# Shaping a minibinder against a Moraxella UPF0178 protein

The surface covered by the binder was a largely helical stretch of UPF0178 protein NCTC11091_01538 from Moraxella atlantae. It ran from a polar loop, across small proline and alanine side chains, to a patch of leucine, methionine and valine bordered by an arginine.

Target sequence: MRQSPITLWIDADACPVVVRKLVLKQAERTATSTIFVANHALPLPRLPMVQQVTVTAGFDQADDYIAAHVSTGDIVVTADIVLADTVISQGARVVTPHGKIYDASNIKPALNARDLMDTLRGTGVLGGGQKTNGRNAQPQQAAYNNQHKQAFANVLNAWLNAAKSTY

The starting design, an 81-residue minibinder, laid two helices against this surface.

Starting sequence: DEEDYIAVIIRLPENGNVAAIYFYKSGKYKVELLRYSENLRELFIAVAKVLREKLKLSPEEIEEILEDLAEVVVEYEAENQ

The two are predicted to dock like this:
Amino acid sequence: MRQSPITLWIDADACPVVVRKLVLKQAERTATSTIFVANHALPLPRLPMVQQVTVTAGFDQADDYIAAHVSTGDIVVTADIVLADTVISQGARVVTPHGKIYDASNIKPALNARDLMDTLRGTGVLGGGQKTNGRNAQPQQAAYNNQHKQAFANVLNAWLNAAKSTY
Amino acid sequence: DEEDYIAVIIRLPENGNVAAIYFYKSGKYKVELLRYSENLRELFIAVAKVLREKLKLSPEEIEEILEDLAEVVVEYEAENQ
Repeated sequence: MRQSPITLWIDADACPVVVRKLVLKQAERTATSTIFVANHALPLPRLPMVQQVTVTAGFDQADDYIAAHVSTGDIVVTADIVLADTVISQGARVVTPHGKIYDASNIKPALNARDLMDTLRGTGVLGGGQKTNGRNAQPQQAAYNNQHKQAFANVLNAWLNAAKSTY
Repeated sequence: DEEDYIAVIIRLPENGNVAAIYFYKSGKYKVELLRYSENLRELFIAVAKVLREKLKLSPEEIEEILEDLAEVVVEYEAENQ
């Protein structure tokens, strides 16, 4: 069995459990070296292609580790658009846990759009800034659905298959 | 056919018709960028105001539509750099 020449980097703090399971399944299927980076131990199976790197707790420590070690052609799974911008400049490919692809053509527009949406949300333009009263707001994980899962799986499968077949 | 949807057109004073939002009987909607505006803040504020004031949409519905508009803008900018 041939091993894929690229490394799959997982910003584990950004990933729902279902995404972690998809990544593990695909990493094993394609024999892709996969590194989970987190500030705490993760319950990962003992697979020869799967590693975990634990970084010190602190601002952006996982992001800094990934940015320092990513190589051209690697795949990074992250929701952090600043990390995405950095690793794209180093020749990596980026997909979010929701299946959104970032690349050199869309990353700057995406950063600008996100900043704009954050500003609009903070100013109350959307309806007085009262998206929820009290405590009915839900974590981002509650919004993760089958469409997101399928979109992510499609991108990851395509990219891992392509990397495996180049040699 | 017009009976299958309602179109909401957003205008800016110096740009004319800049965006359209189509609301279908199915409950789906579609966002279209009609004219690119360099002042994205003004565009998004105008869209939000129409949705809130004219259509009485909730903050959550408005945010969802603005996120789709943002994706359309990002795609336009990625294609036209």

All structures and binding outcomes described here were predicted computationally, not measured. Each round mutated the working design, meaning the best so far, and was judged against it.

## The leucine patch and the second helix

Round 1 introduced R41L in the binder's first helix, and the variant ranked higher. Arginine had touched only target L116, whereas leucine also reached T119 and L120, although binder I45 loosened its contact with target L120. A nonpolar side chain probably suited this greasy patch better than a charged one. L41 was carried forward.

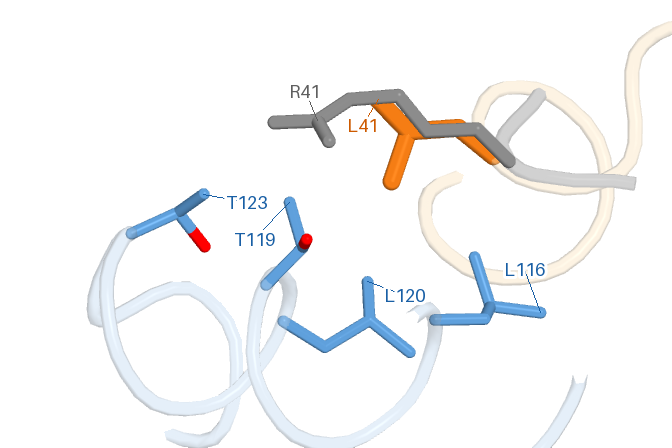
R41L beside target L116, T119 and L120, with the old side chain gray, the new one orange and target residues blue. These views use one predicted model apiece and draw its polar contacts as dashes; the text counts only contacts that most of the models share.

In round 2, A78Q near the end of the second helix was computed to be strongly unfavorable. Alanine had rested against target N106, and with glutamine the binder could not be placed reliably. The longer side chain may have lacked room, and A78 stayed.

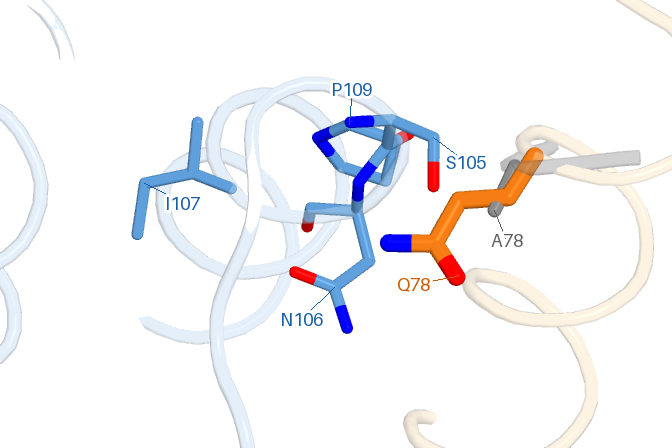
A78Q overlaid on the earlier pose, near target S105, N106 and P109.

Round 3 tried E67W, midway along that helix, and the predicted effect was neutral. Glutamate had touched target M117 and formed a salt bridge with R121. Tryptophan kept M117 and exchanged the bridge for packing against target R114 and P139, apparently an even trade. It was not adopted.

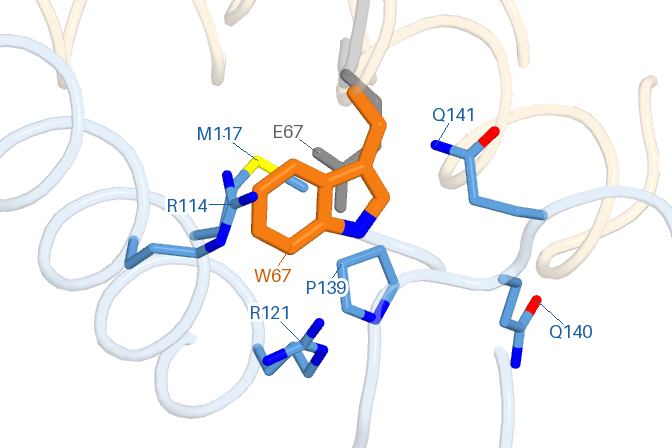
E67W with target R114, M117, R121 and P139.

Round 4 combined I45V, E67R and V74D, and ranked far lower, with no dependable binding arrangement. Binder I45 had only grazed the target, but E67 had paired with target R121 and V74 had covered target P109 and A110. Charge repulsion or burial of aspartate could have been responsible, though the effects were not separated. All three were dropped.

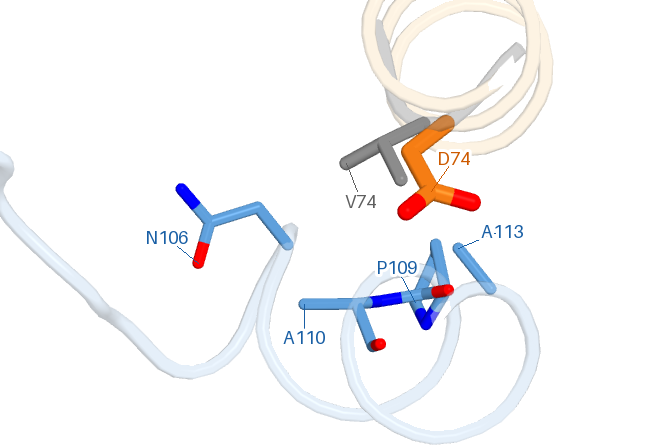
V74D superimposed on the earlier pose, beside target P109, A110 and A113.

V74G alone, in round 5, had a large negative predicted effect. The model no longer settled on a complex. Glycine removed the side chain that had met target P109 and A110, and it also tends to destabilize helices, so either loss could have mattered. V74 remained.

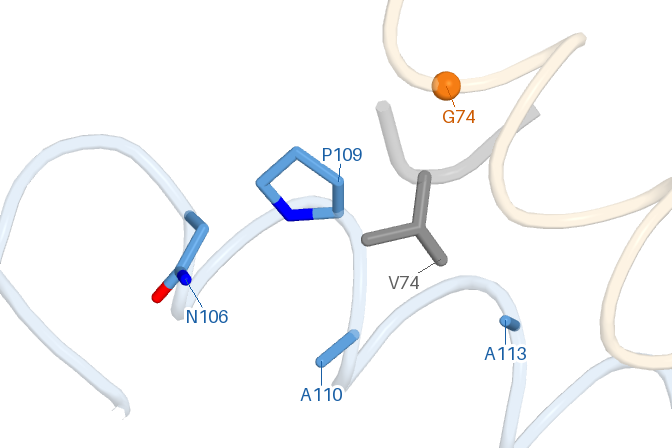
V74G facing target P109, A110 and A113.

## Around the target's arginine and its helix

Round 6 reversed a charge on the second helix with E63K, which ranked far lower. Glutamate had lain against target L126 and formed a salt bridge with R121, while the lysine variant had no convincing placement. Repulsion from that arginine was a plausible cause, and E63 was retained.

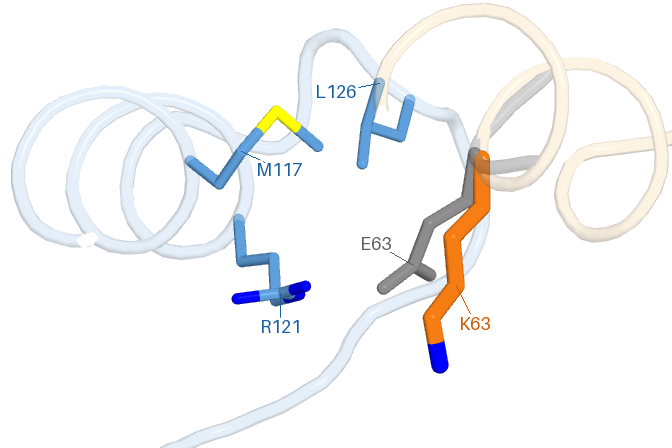
E63K laid onto the earlier pose, with target M117, R121 and L126.

A70M, on the same helix, was computed to be highly unfavorable in round 7. Alanine had only brushed target A113, yet methionine left the binder's position uncertain and was rejected. A light contact need not signal an empty pocket: the helices may have passed too closely here for a long side chain.

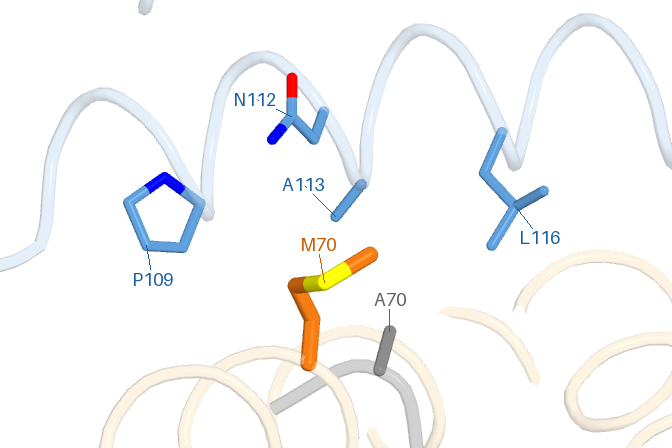
A70M near target N112, A113 and L116.

Round 8 brought together L41E, L57F and A78E, and the predicted effect was strongly negative. No reliable complex emerged, and none was kept. Glutamate replaced both the leucine on target L116, T119 and L120 and the alanine beside target N106, while binder loop residue L57 had made no lasting contact. Either new charge might have been poorly accommodated, but no single mutation could be blamed.

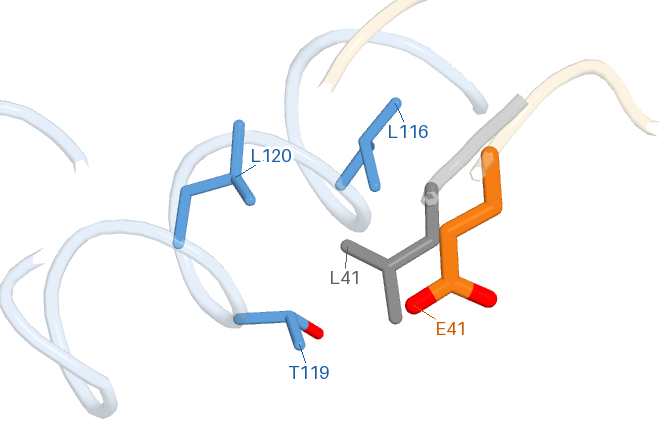
L41E with target L116, T119 and L120.

With E63T in round 9, the ranking was essentially unchanged. Threonine lost the salt bridge and merely skimmed target M117, R121 and L126. The bridge therefore seemed dispensable, suggesting that lysine's earlier cost came from its positive charge or length. The working design kept E63.

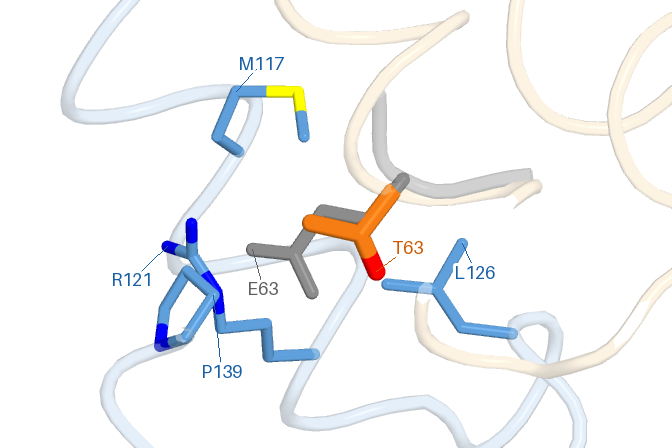
E63T beside target M117, R121 and L126.

Round 10 added a hydroxyl on the first helix through F44Y, and the variant ranked much lower. Phenylalanine had nestled among target L116, M117 and L120, whereas tyrosine gave no trustworthy placement. Burying a hydroxyl without a hydrogen-bond partner is costly, which may explain the result. F44 stayed.

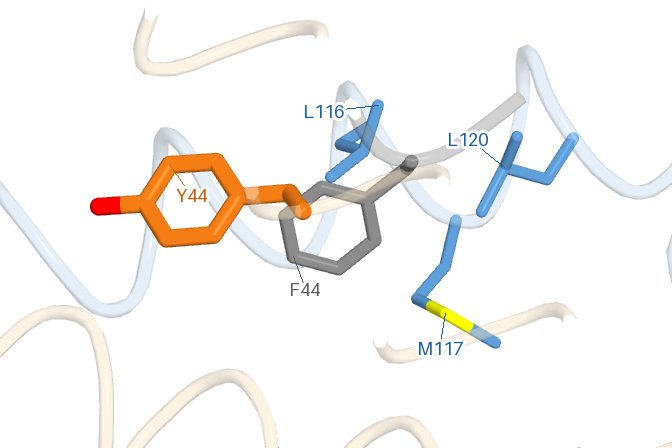
F44Y among target L116, M117 and L120.

## The proline and alanine surface and the hydrophobic center

In round 11, E67W, V74I and E75D together were computed to be favorable. W67 gave up the salt bridge to target R121 and lay against M117 and P139. I74 added target A113 to valine's contacts with P109 and A110. D75 formed a salt bridge with target K100, where glutamate had found no steady partner. Since E67W alone had been neutral, the gain probably required at least one of the other mutations. All three entered the working design.

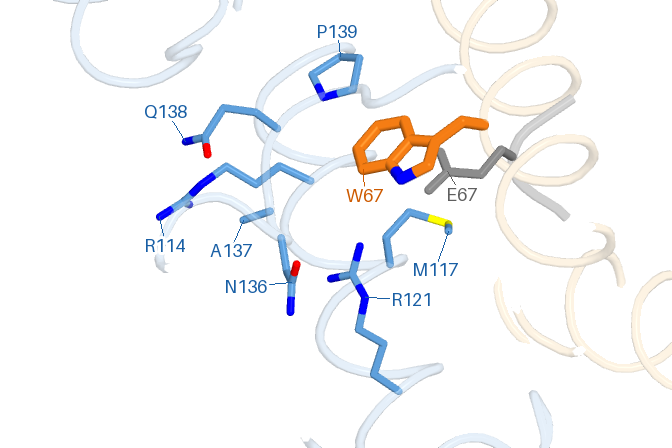
E67W surrounded by target R114, M117, R121 and P139.

Round 12 tested I74W, with a large negative predicted effect. Tryptophan still touched target P109 and A113 but lost A110. Binder D75, E77 and A78 also parted from target K100, P109 and N106, respectively. The bulky ring seemed to pry this end of the helix away, and I74 was retained.

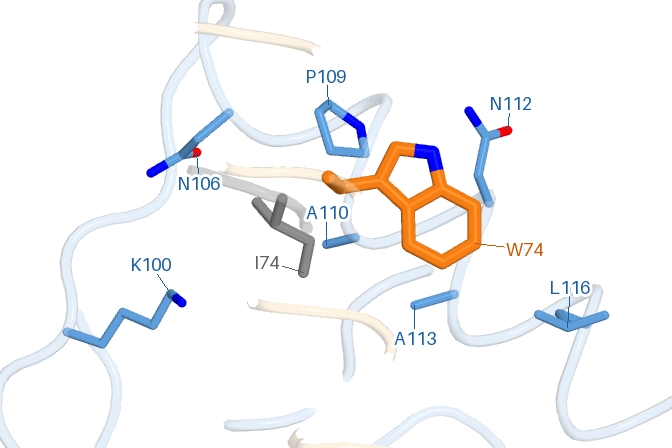
I74W with target K100, N106, P109, A110 and A113.

The round 13 variant, carrying F44W, P59A and I74V, ranked lower. W44 lost target M117, and V74 lost target A113. At the start of the second helix, A59 kept target L126 but not G127 or G128. Binder L41 also slipped off target L120. Packing thinned in several places, so the cost could not be assigned to one mutation, and the set was discarded.

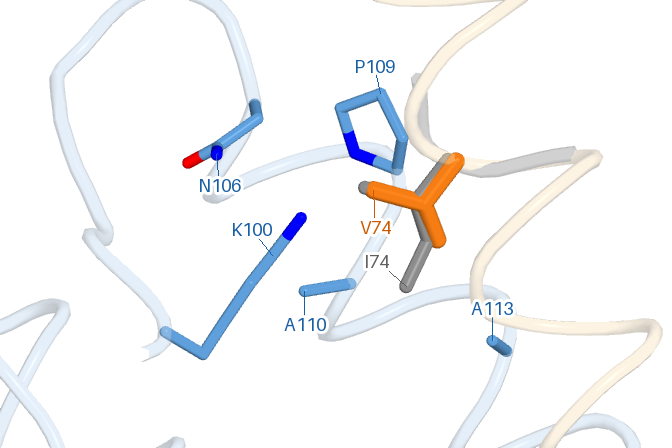
I74V opposite target P109, A110 and A113.

W67Y was computed to be very unfavorable in round 14. Tryptophan had contacted target M117 and P139, but the tyrosine variant could not be positioned with confidence. Because glutamate had been tolerated here earlier, the contacts did not explain so large a drop. W67 remained.

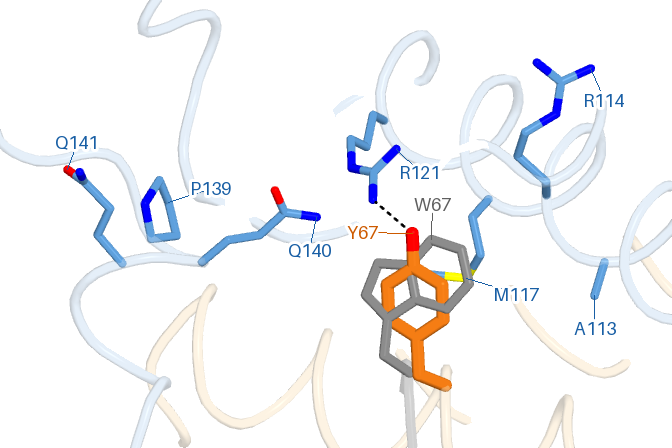
W67Y near target R114, M117, R121 and P139.

Round 15 paired two reversions, L41R and W67E, with D68S, and the predicted effect was negative. R41 touched only target L116, E67 regained target R121 at the expense of tryptophan's packing, and S68 lost a faint contact with target Q141. Binder I45 recovered target L120, but binder A48 and K49 left target V125. The decline was consistent with round 1, though L41R was not isolated here. Nothing was carried forward.

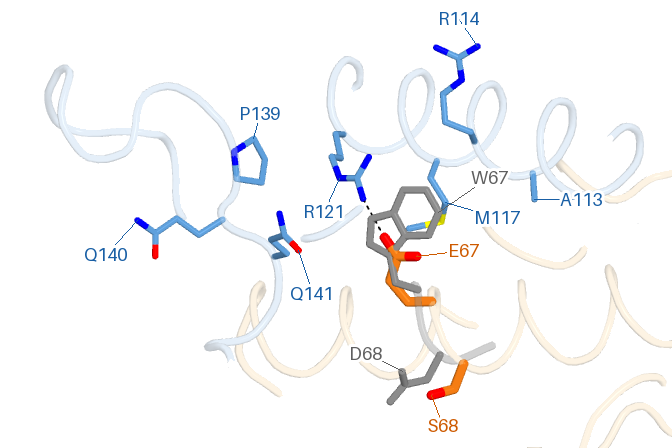
W67E and D68S with target M117, R121, P139 and Q141.

## The loops at the rim

Round 16 made K49R on the first helix, and the variant ranked about level. Lysine had leaned on target V125, which arginine only grazed. Both are long and positively charged, and this peripheral contact apparently mattered little. K49 stayed.

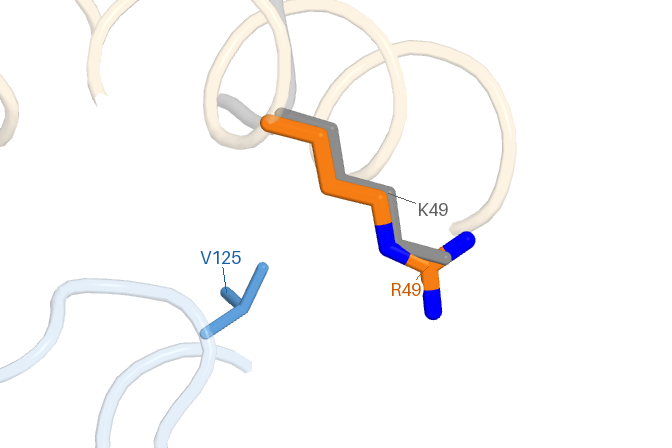
K49R next to target V125.

In round 17, E71D on the second helix had a positive predicted effect and was kept. Glutamate had hardly reached target K100, whereas aspartate sat against it and made a hydrogen bond involving the backbone. Elsewhere, binder Y29 gained a backbone hydrogen bond to target Q147, binder E64 met target H148, and binder W67 reached target I81. The shorter side chain may have let the binder settle closer.

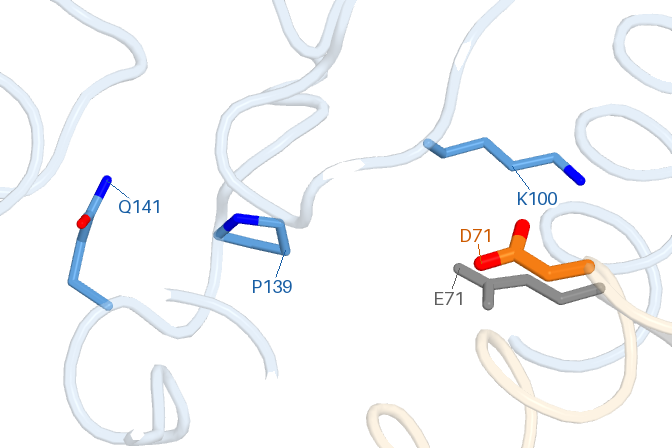
E71D with target K100, P139 and Q141.

## The whole interface

The best design carried R41L, E67W, E71D, V74I and E75D. It ranked far higher than the starting design, and its interface was predicted with confidence.

Final sequence: DEEDYIAVIIRLPENGNVAAIYFYKSGKYKVELLRYSENLLELFIAVAKVLREKLKLSPEEIEEILWDLADVVIDYEAENQ

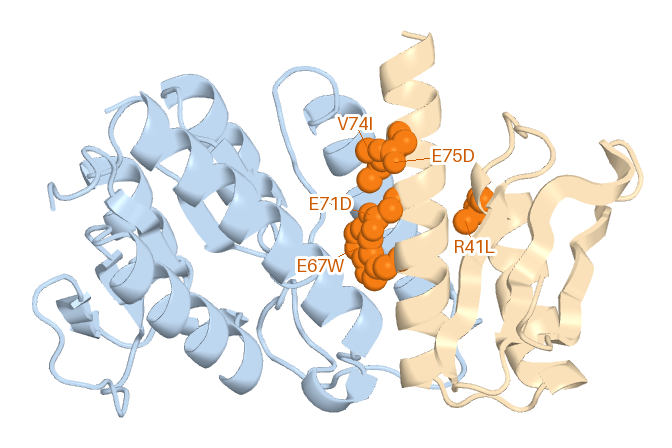
The final complex, with the target pale blue, the binder pale orange and side chains that differ from the start as orange spheres.

The predictions favored a nonpolar center, with binder L41, F44 and L66 together covering target L116, M117 and L120. Position 74 suited a medium, branched hydrophobic residue against target P109 and A110, with isoleucine also reaching A113. Tryptophan at 67 packed broadly in the final design, although it brought no gain alone. Alanine was preferred to the larger residues tried at 70 and 78.

At the rim, the predictions favored short acidic side chains near target K100, most clearly at binder position 71 and, as part of a combination, at 75. Position 63 accepted glutamate or threonine, and 49 accepted lysine or arginine. The choices to avoid, on these predictions, were a charge at 41, tyrosine at 44 or 67, lysine at 63 beside target R121, long side chains at 70 or 78, and either glycine or tryptophan at 74.